The starting design was a nanobody of 121 residues with no well-defined placement on its target, the centromere-binding protein ParB C-terminal domain-containing protein from Nocardia (the sequence shown may be a single domain). All structures and binding outcomes here were predicted by computation, and none came from an assay.

Target sequence: MGDRAERGARRPKRPADSTDILLSLPTELSERLESVIAYTYPHTGVKTKQQFIRAAILRACAEHEARFNDGDRWPAVPKPKGT

Starting nanobody: DVQLQESGGGSVQAGGSLTLSCTASGLIFILIRGGWYRQAPGKERELIATIISSDIIAYKDSVQGRFIITRDNTGDNTKSTVTLQMNRLKPEDTAVYYCNTYSYNSVEETWGQGTRVTVSS

The predicted pose of the binder on its target:
């Protein structure tokens, strides 16, 4: 029971697990991304590339799930062992 | 953070209709996905309808043709409403209904508190 730790609701907990992805973008696409973020920020509240890219990935995943899996998530792909 | 408020639950006779609403508010980049789940007593929560846009919608077979999910991002981007129109209700539709969404703020699904629907035979 006590894993919630009752830290209160003052700040959200960082995700328990995360991974980094290295992403190279063509210069033109990177500049386009920066402009979209800057000009849409007053409407969206999104200030950073990280926020924008996370949202884009989540939307793309949700679209594929809706189109190809009736809205459900797929099971995790088994990871290969080291080597 | 995104906050979700469900409303529209209640009691209805079999064959009747109800409309559920889910309003998301807070600092958000528009709801990425709106979803409705339900949980009957003693059962697991199940996804019954999901919407990304008017063109990307999926339903569980048990509700397809009877339930209609829609989404309205009226006005500014800080508020979004997802609606579930439930028609030809059956006693087996009795459950607590929860909306959820993905949002860029949390990277996890955000859930509402639930709204109860009771269908009398």
């Amino acid at each position: 029971m006590g894993d919630r730790a009752e830290r209160g609701a003052r700040r959200p907990k960082r995700p328990a697990d995360s991974t980094d992805i290295l992403l190279s973008l063509p210069t033109e696409l990177s500049e386009r991304l920066e402009s979209v973020i800057a000009y849409t920020y007053p409407h969206t509240g999104v200030k950073t590339k990280q926020q924008f890219i996370r949202a884009a990935i989540l939307r793309a995943c949700a679209e594929h799930e809706a189109r190809f899996n009736d809205g459900d998530r797929w099971p995790a792909v088994p990871k290969p062992k080291g080597t | 953070d995104v906050q979700l408020q469900e409303s529209g639950g209640g009691s209805v006779q079999a064959g009747g209709s109800l409309t559920l609403s889910c309003t998301a508010s807070g600092l958000i980049f528009i709801l990425i996905r709106g979803g409705w789940y339900r949980q009957a007593p003693g059962k697991e929560r199940e996804l019954i309808a999901t919407i990304i846009s008017s063109d990307i919608i999926a339903y569980k077979d048990s509700v397809q043709g009877r339930f209609i999910i829609t989404r309205d991002n009226t006005g500014d981007n800080t508020k979004s409403t997802v609606t579930l129109q439930m028609n030809r209700l059956k006693p087996e539709d009795t459950a607590v209904y929860y909306c959820n969404t993905y949002s860029y703020n949390s990277v996890e699904e955000t859930w509402g508190q639930g709204t109860r629907v009771t269908v009398s035979s």

Residues are numbered sequentially along each chain, without an antibody numbering scheme, and belong to the binder unless marked as the target's. Each round mutated the reference, meaning the best design so far, and was compared with it.

## Round 1: CDR1

R33→A cut a long, positively charged side chain down to a methyl group. With no settled pose, the arginine had no assignable partner. Predicted affinity decreased, and R33 was kept. The mutant also lacked a reliable placement, so contacts could not explain the loss.

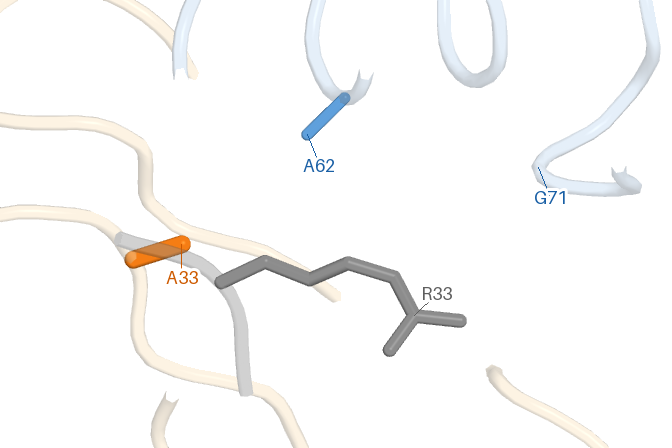
R33→A near target A62 and G71, with the old side chain in gray, the new one in orange and the target's residues in blue. In every panel, a dashed line is a polar contact in that particular model; only those that persist from model to model count as bonds in the text.

## Round 2: CDR2 and CDR3

I52→S made a hydrophobic position in CDR2 small and polar, while V107→L lengthened a side chain in CDR3. Neither original residue had dependable contacts. Predicted affinity was about the same, and the starting design remained the reference. The pose was still uncertain, so little could be learned about either position.

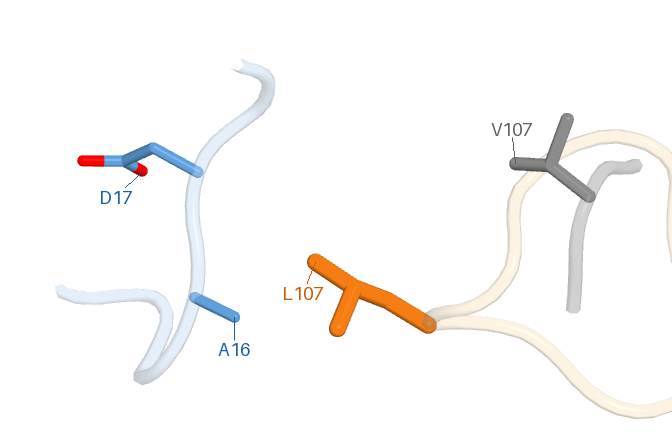
V107→L with target A16 and D17, the old binder laid onto the new pose.

## Round 3: CDR1 and CDR2

I28→F introduced an aromatic ring into CDR1, and S53→D put a negative charge into CDR2. Neither old residue had a known partner. The pair increased predicted affinity and was carried forward.

A defined pose now emerged. F28 lay against target P42, H43, T44 and G45, where a helix gives way to a loop, and D53 formed a salt bridge with target R59 on another helix. A broad ring and a complementary charge plausibly anchored the nanobody at separate points, although their shares of the gain could not be separated.

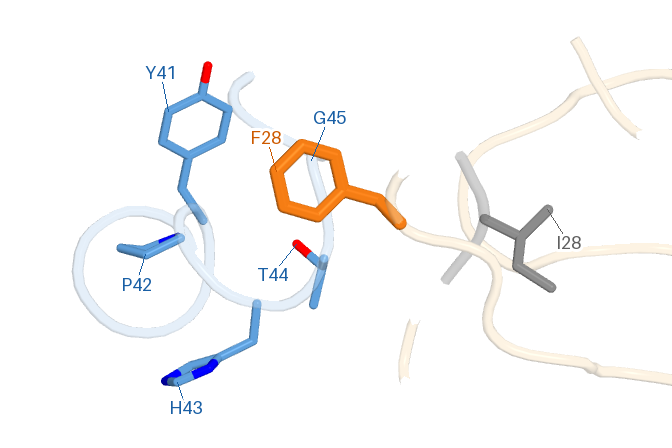
I28→F beside target Y41, P42, H43, T44 and G45, the old binder laid onto the new pose.

## Round 4: CDR2

A58→S added a hydroxyl to a small side chain resting on target A66 and D70. No real change in predicted affinity followed, and the mutation was set aside. Serine kept the same neighbors, while Y102 picked up contact with target L58. The site apparently had room for a hydroxyl but did not reward it in this setting.

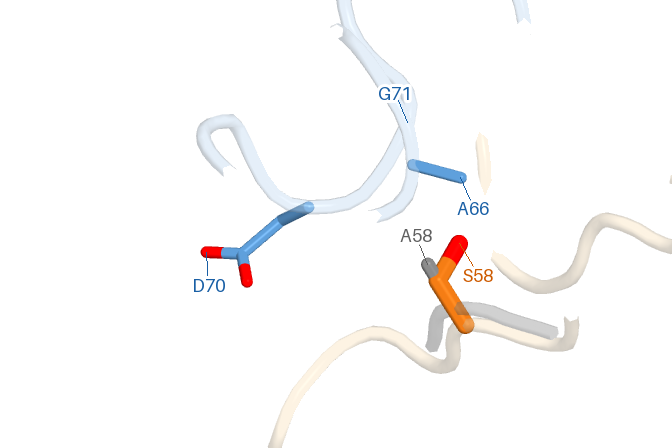
A58→S with target A66, D70 and G71.

## Round 5: CDR3

E109→Y exchanged an acid for a neutral aromatic residue. The glutamate had formed a salt bridge with target R73. Predicted affinity decreased, so E109 stayed. The mutant could no longer be placed with confidence, which suggested that the charge pair helped hold the nanobody in position and that tyrosine could not stand in for it.

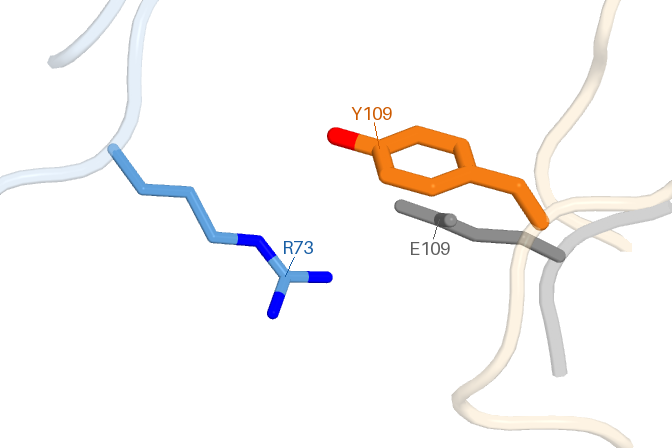
E109→Y with target R73.

## Round 6: CDR2

I52→V removed one carbon from a side chain that lay across target R59, A62 and E63. This raised predicted affinity, and the mutant became the reference.

Valine kept A62 and E63 of the target but let go of its R59, and Y102 gained contact with target L58. A shorter branched side chain may have let the nanobody settle more comfortably against the helix. The same Y102 contact had appeared in round 4 without benefit, so it was unlikely to be the whole explanation.

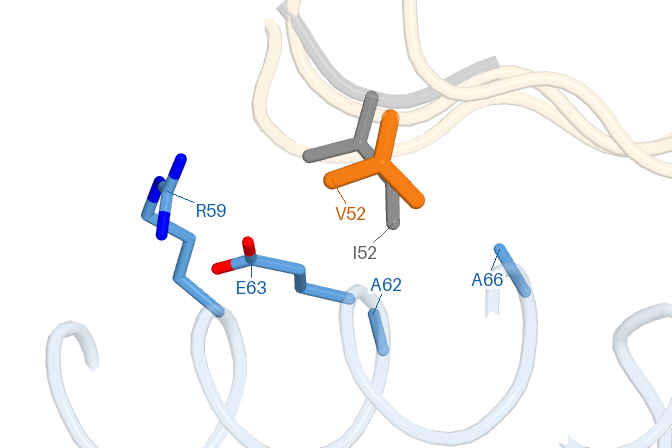
I52→V with target R59, A62, E63 and A66.

## Round 7: CDR1 and CDR3

R33→W, Y104→H and E108→W were made together. R33 had rested on target A62, Y104 had covered target T44, V46 and A55, and E108 had no consistent partner. Predicted affinity fell, and none of the mutations was kept.

The pose shifted. W33 still met target A62, H104 retained only target V46, and W108 reached target K13. Elsewhere, I32 gained target L58 and T50 gained target G71, but F28 lost target H43 and I56 lost target R67. The bulky tryptophans may have displaced the binder, though no single mutation could be blamed.

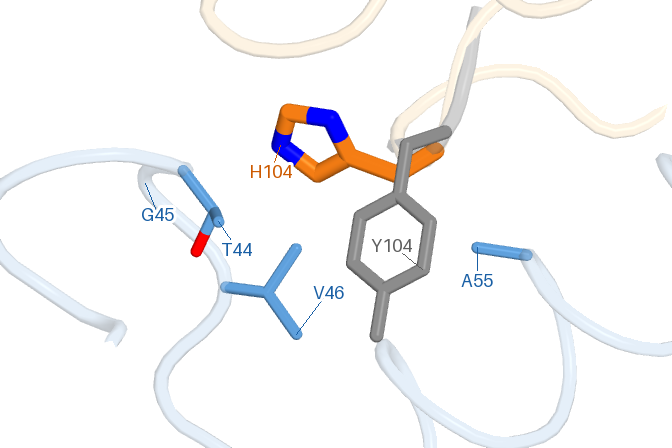
Y104→H with target T44, G45, V46 and A55, the old binder laid onto the new pose.

## Round 8: CDR1 and CDR2

I30→D placed a charge where isoleucine had leaned on target T44, and A58→Y placed a large ring where alanine had met target A66 and D70. The result was a large decrease in predicted affinity, and both were dropped. No reliable pose remained. Burying an aspartate is costly, and tyrosine may have overfilled a close approach to the target; either or both could have been responsible.

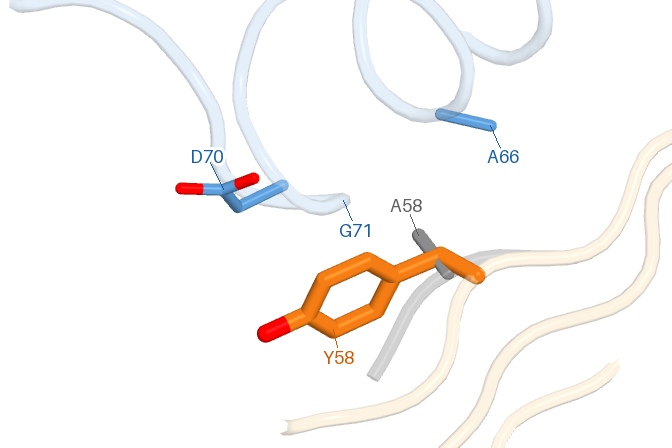
A58→Y with target A66, D70 and G71.

## Round 9: CDR3

Y104→V replaced the ring lying on target T44, V46 and A55 with a small branched side chain. Predicted affinity held roughly steady, and the reference kept its tyrosine. Valine only grazed target V46 and A55. The ring's broader contact therefore seemed to contribute little on balance, a reminder that touching the target need not mean stabilizing the complex.

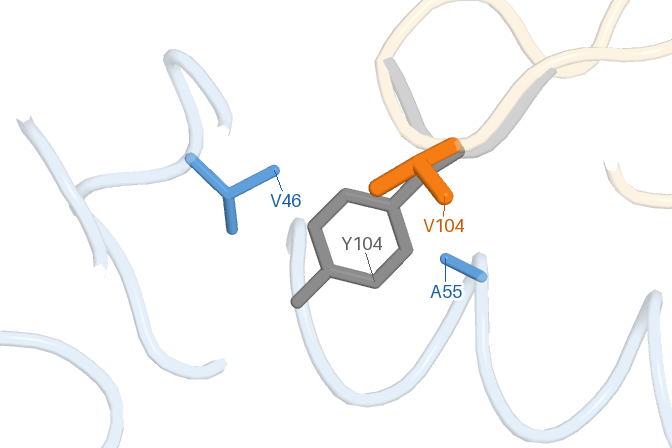
Y104→V with target V46 and A55, the old binder laid onto the new pose.

## Round 10: CDR2 and CDR3

I56→N, Y59→R and S106→K added one amide and two positive charges. I56 had packed against target E63 and R67, whereas Y59 had only brushed target D70 and S106 had only brushed target L58. Together they lowered predicted affinity and were discarded.

N56 made faint contact with target E63, A66 and R67, and neither new basic residue found a steady partner. R33 gained a hydrogen bond to the backbone of target G71. Looser packing at position 56, or added positive charge near an arginine-rich surface, could have outweighed that bond.

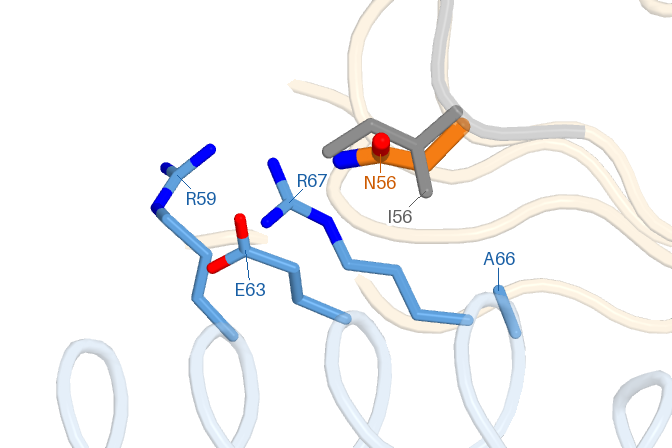
I56→N with target R59, E63, A66 and R67.

## Round 11: CDR2 and CDR3

I56→T, A58→S and Y102→Q put small or flexible polar side chains at three positions. I56 had touched target E63 and R67, A58 had touched target A66 and D70, and Y102 had touched target L58. Predicted affinity increased, and all three entered the reference.

T56 stayed against target R67. S58 kept the alanine's contacts and added a hydrogen bond to the backbone of target D70. Q102 still met target L58, now joined by I32. Trimming bulk may have allowed a closer fit. A58→S alone had been neutral earlier, so the gain probably involved the other mutations or the combination.

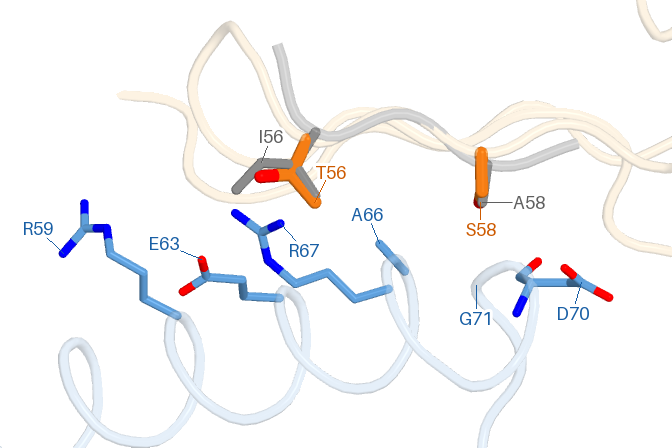
A58→S and I56→T with target R59, E63, A66, R67, D70 and G71.

## Round 12: CDR2

V52→P introduced a rigid ring in place of the valine seated on target A62 and E63. A decrease in predicted affinity left valine in place. Proline lost target A62 and only skimmed target E63 and A66, although T50 gained packing on target G71 and T56 on target A66. Proline restricts the backbone and lacks an amide hydrogen, so it may have distorted CDR2 as well as filling the site poorly.

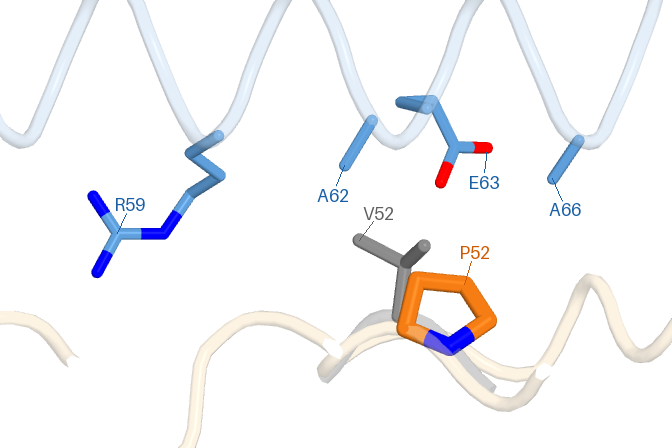
V52→P with target R59, A62, E63 and A66.

## Round 13: CDR2

T50→V swapped a hydroxyl for a methyl group with little change of shape. The threonine had been in marginal contact with target A66 and G71. Predicted affinity increased, and V50 was carried forward.

Valine touched the same residues just as lightly, and the differences lay further along the loop. S54 and T56 both formed hydrogen bonds to target E63, T56 packed against target A66, and S58 lost its bond to the backbone of target D70. The benefit was probably indirect, arising from a small adjustment in how CDR2 sat.

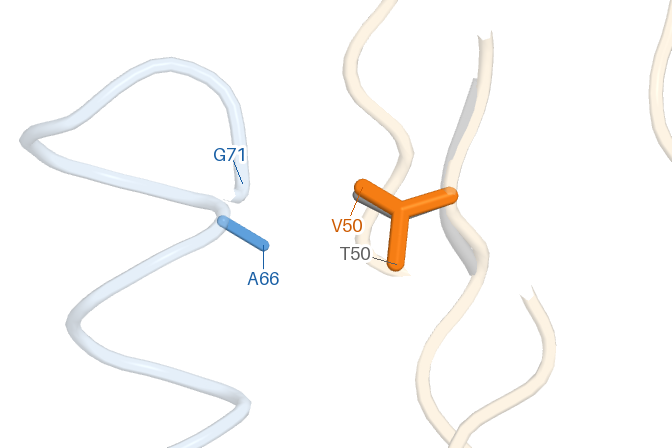
T50→V with target A66 and G71.

## Round 14: CDR2

S54→T added a methyl group to the serine that was hydrogen-bonded to target E63. Predicted affinity went down, and the serine was retained.

T54 had no lasting contact with the target. T56 also lost its hydrogen bond to target E63 and its packing on target E63 and A66, while V107 gained target A55. Threonine kept the hydroxyl, but its branching likely disturbed the loop geometry that had presented S54 and T56 to the glutamate.

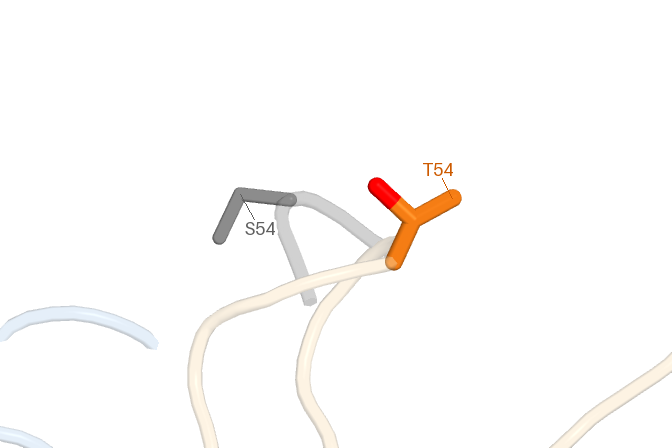
S54→T, with the old binder laid onto the new pose and no target residue near enough to be drawn.

## Round 15: CDR2

S58→R put a long, basic side chain where serine had rested on target A66 and D70. The mutation decreased predicted affinity and was not adopted.

Arginine kept both contacts and hydrogen-bonded to the backbone of target A66, but formed no salt bridge with target D70. T56 lost its packing on target E63, and V107 gained target A55. The extra bulk may have eased CDR2 away from the helix, consistent with a position suited to alanine or serine.

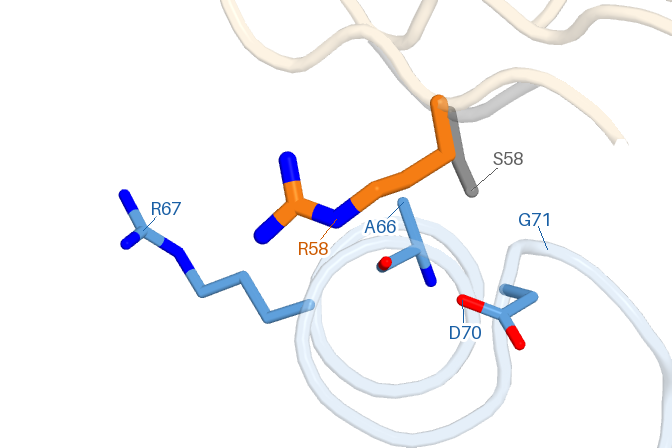
S58→R with target A66, R67, D70 and G71.

## Round 16: Across the three CDRs

F28→I, V52→I and Q102→Y restored three starting residues. F28 had covered target P42 through G45, V52 had sat on target A62 and E63, and Q102 had met target L58. Predicted affinity dropped sharply, and the reference stood.

I28 reached only H43 and T44 of the target, I52 kept the valine's partners, and Y102 had no stable contact. T56 gained target R67, but both S54 and T56 lost their hydrogen bonds to target E63, and D53 lost its packing on target R59. The loss seemed to be spread across the interface, with only position 52 having been tested alone.

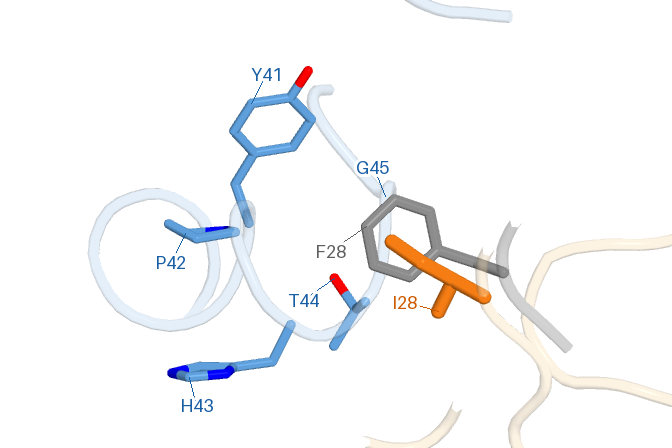
F28→I with target Y41, P42, H43, T44 and G45.

## Round 17: CDR1 and CDR3

F28→V and Y104→P removed two aromatic rings. F28 had lain along target P42 through G45, and Y104 by now rested on target V46, F52 and A55. A steep decrease in predicted affinity followed, and neither mutation was kept.

The pose moved, leaving V28 without a steady partner and P104 against target R54 and A55. N105 lost its hydrogen bond to the backbone of target T44, T56 lost target A66, and V107 lost target R54. Since valine had been tolerated at position 104, the likelier causes were the loss of F28, a proline-induced change in CDR3, or both.

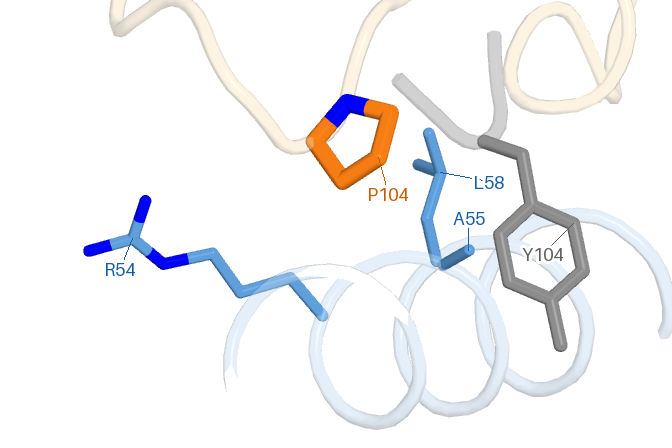
Y104→P with target R54, A55 and L58, the old binder laid onto the new pose.

## The resulting design

The best design was the one from round 13, carrying I28→F, T50→V, I52→V, S53→D, I56→T, A58→S and Y102→Q. Its predicted affinity was far higher than that of the start, and its interface was modelled with moderate confidence.

Final nanobody: DVQLQESGGGSVQAGGSLTLSCTASGLFFILIRGGWYRQAPGKERELIAVIVDSDTISYKDSVQGRFIITRDNTGDNTKSTVTLQMNRLKPEDTAVYYCNTQSYNSVEETWGQGTRVTVSS

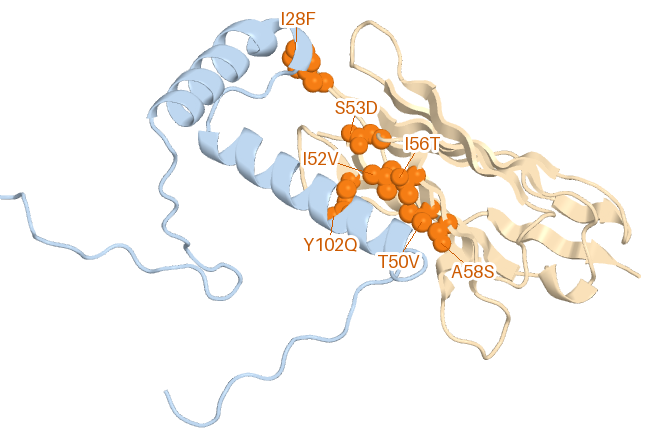
The whole final complex, with the target in pale blue, the binder in pale orange and the side chains that differ from the start as orange spheres.

## What the target asked of a binder

The predictions favored an aromatic residue at position 28, lying over target P42 through G45, although it was never tested alone. Nearby, I30 packed on target T44, and framework N77 and CDR3 N105 bonded to the backbone of target H43 and T44, respectively. I32, Q102 and V107 gathered around target L58, while position 104 accepted either tyrosine or valine.

Along the target helix, the predictions favored compact CDR2 side chains: valine at 50 and 52, serine at 54 and threonine at 56 as hydrogen-bond partners for target E63, and alanine or serine at 58. They also favored acids opposite target arginines, with D53 facing R59 and E109 facing R73, and keeping the binder's R33.

The predictions argued against proline at 52, branching at 54, bulk at 58 and removal of the charge at 109. Aspartate at 30, smaller residues at 28, proline at 104, tryptophans at 33 and 108, and basic residues at 59 and 106 fared poorly too, but only in combinations. Overall, the modelled target preferred a close fit with well-placed polar groups over larger side chains that merely added contacts.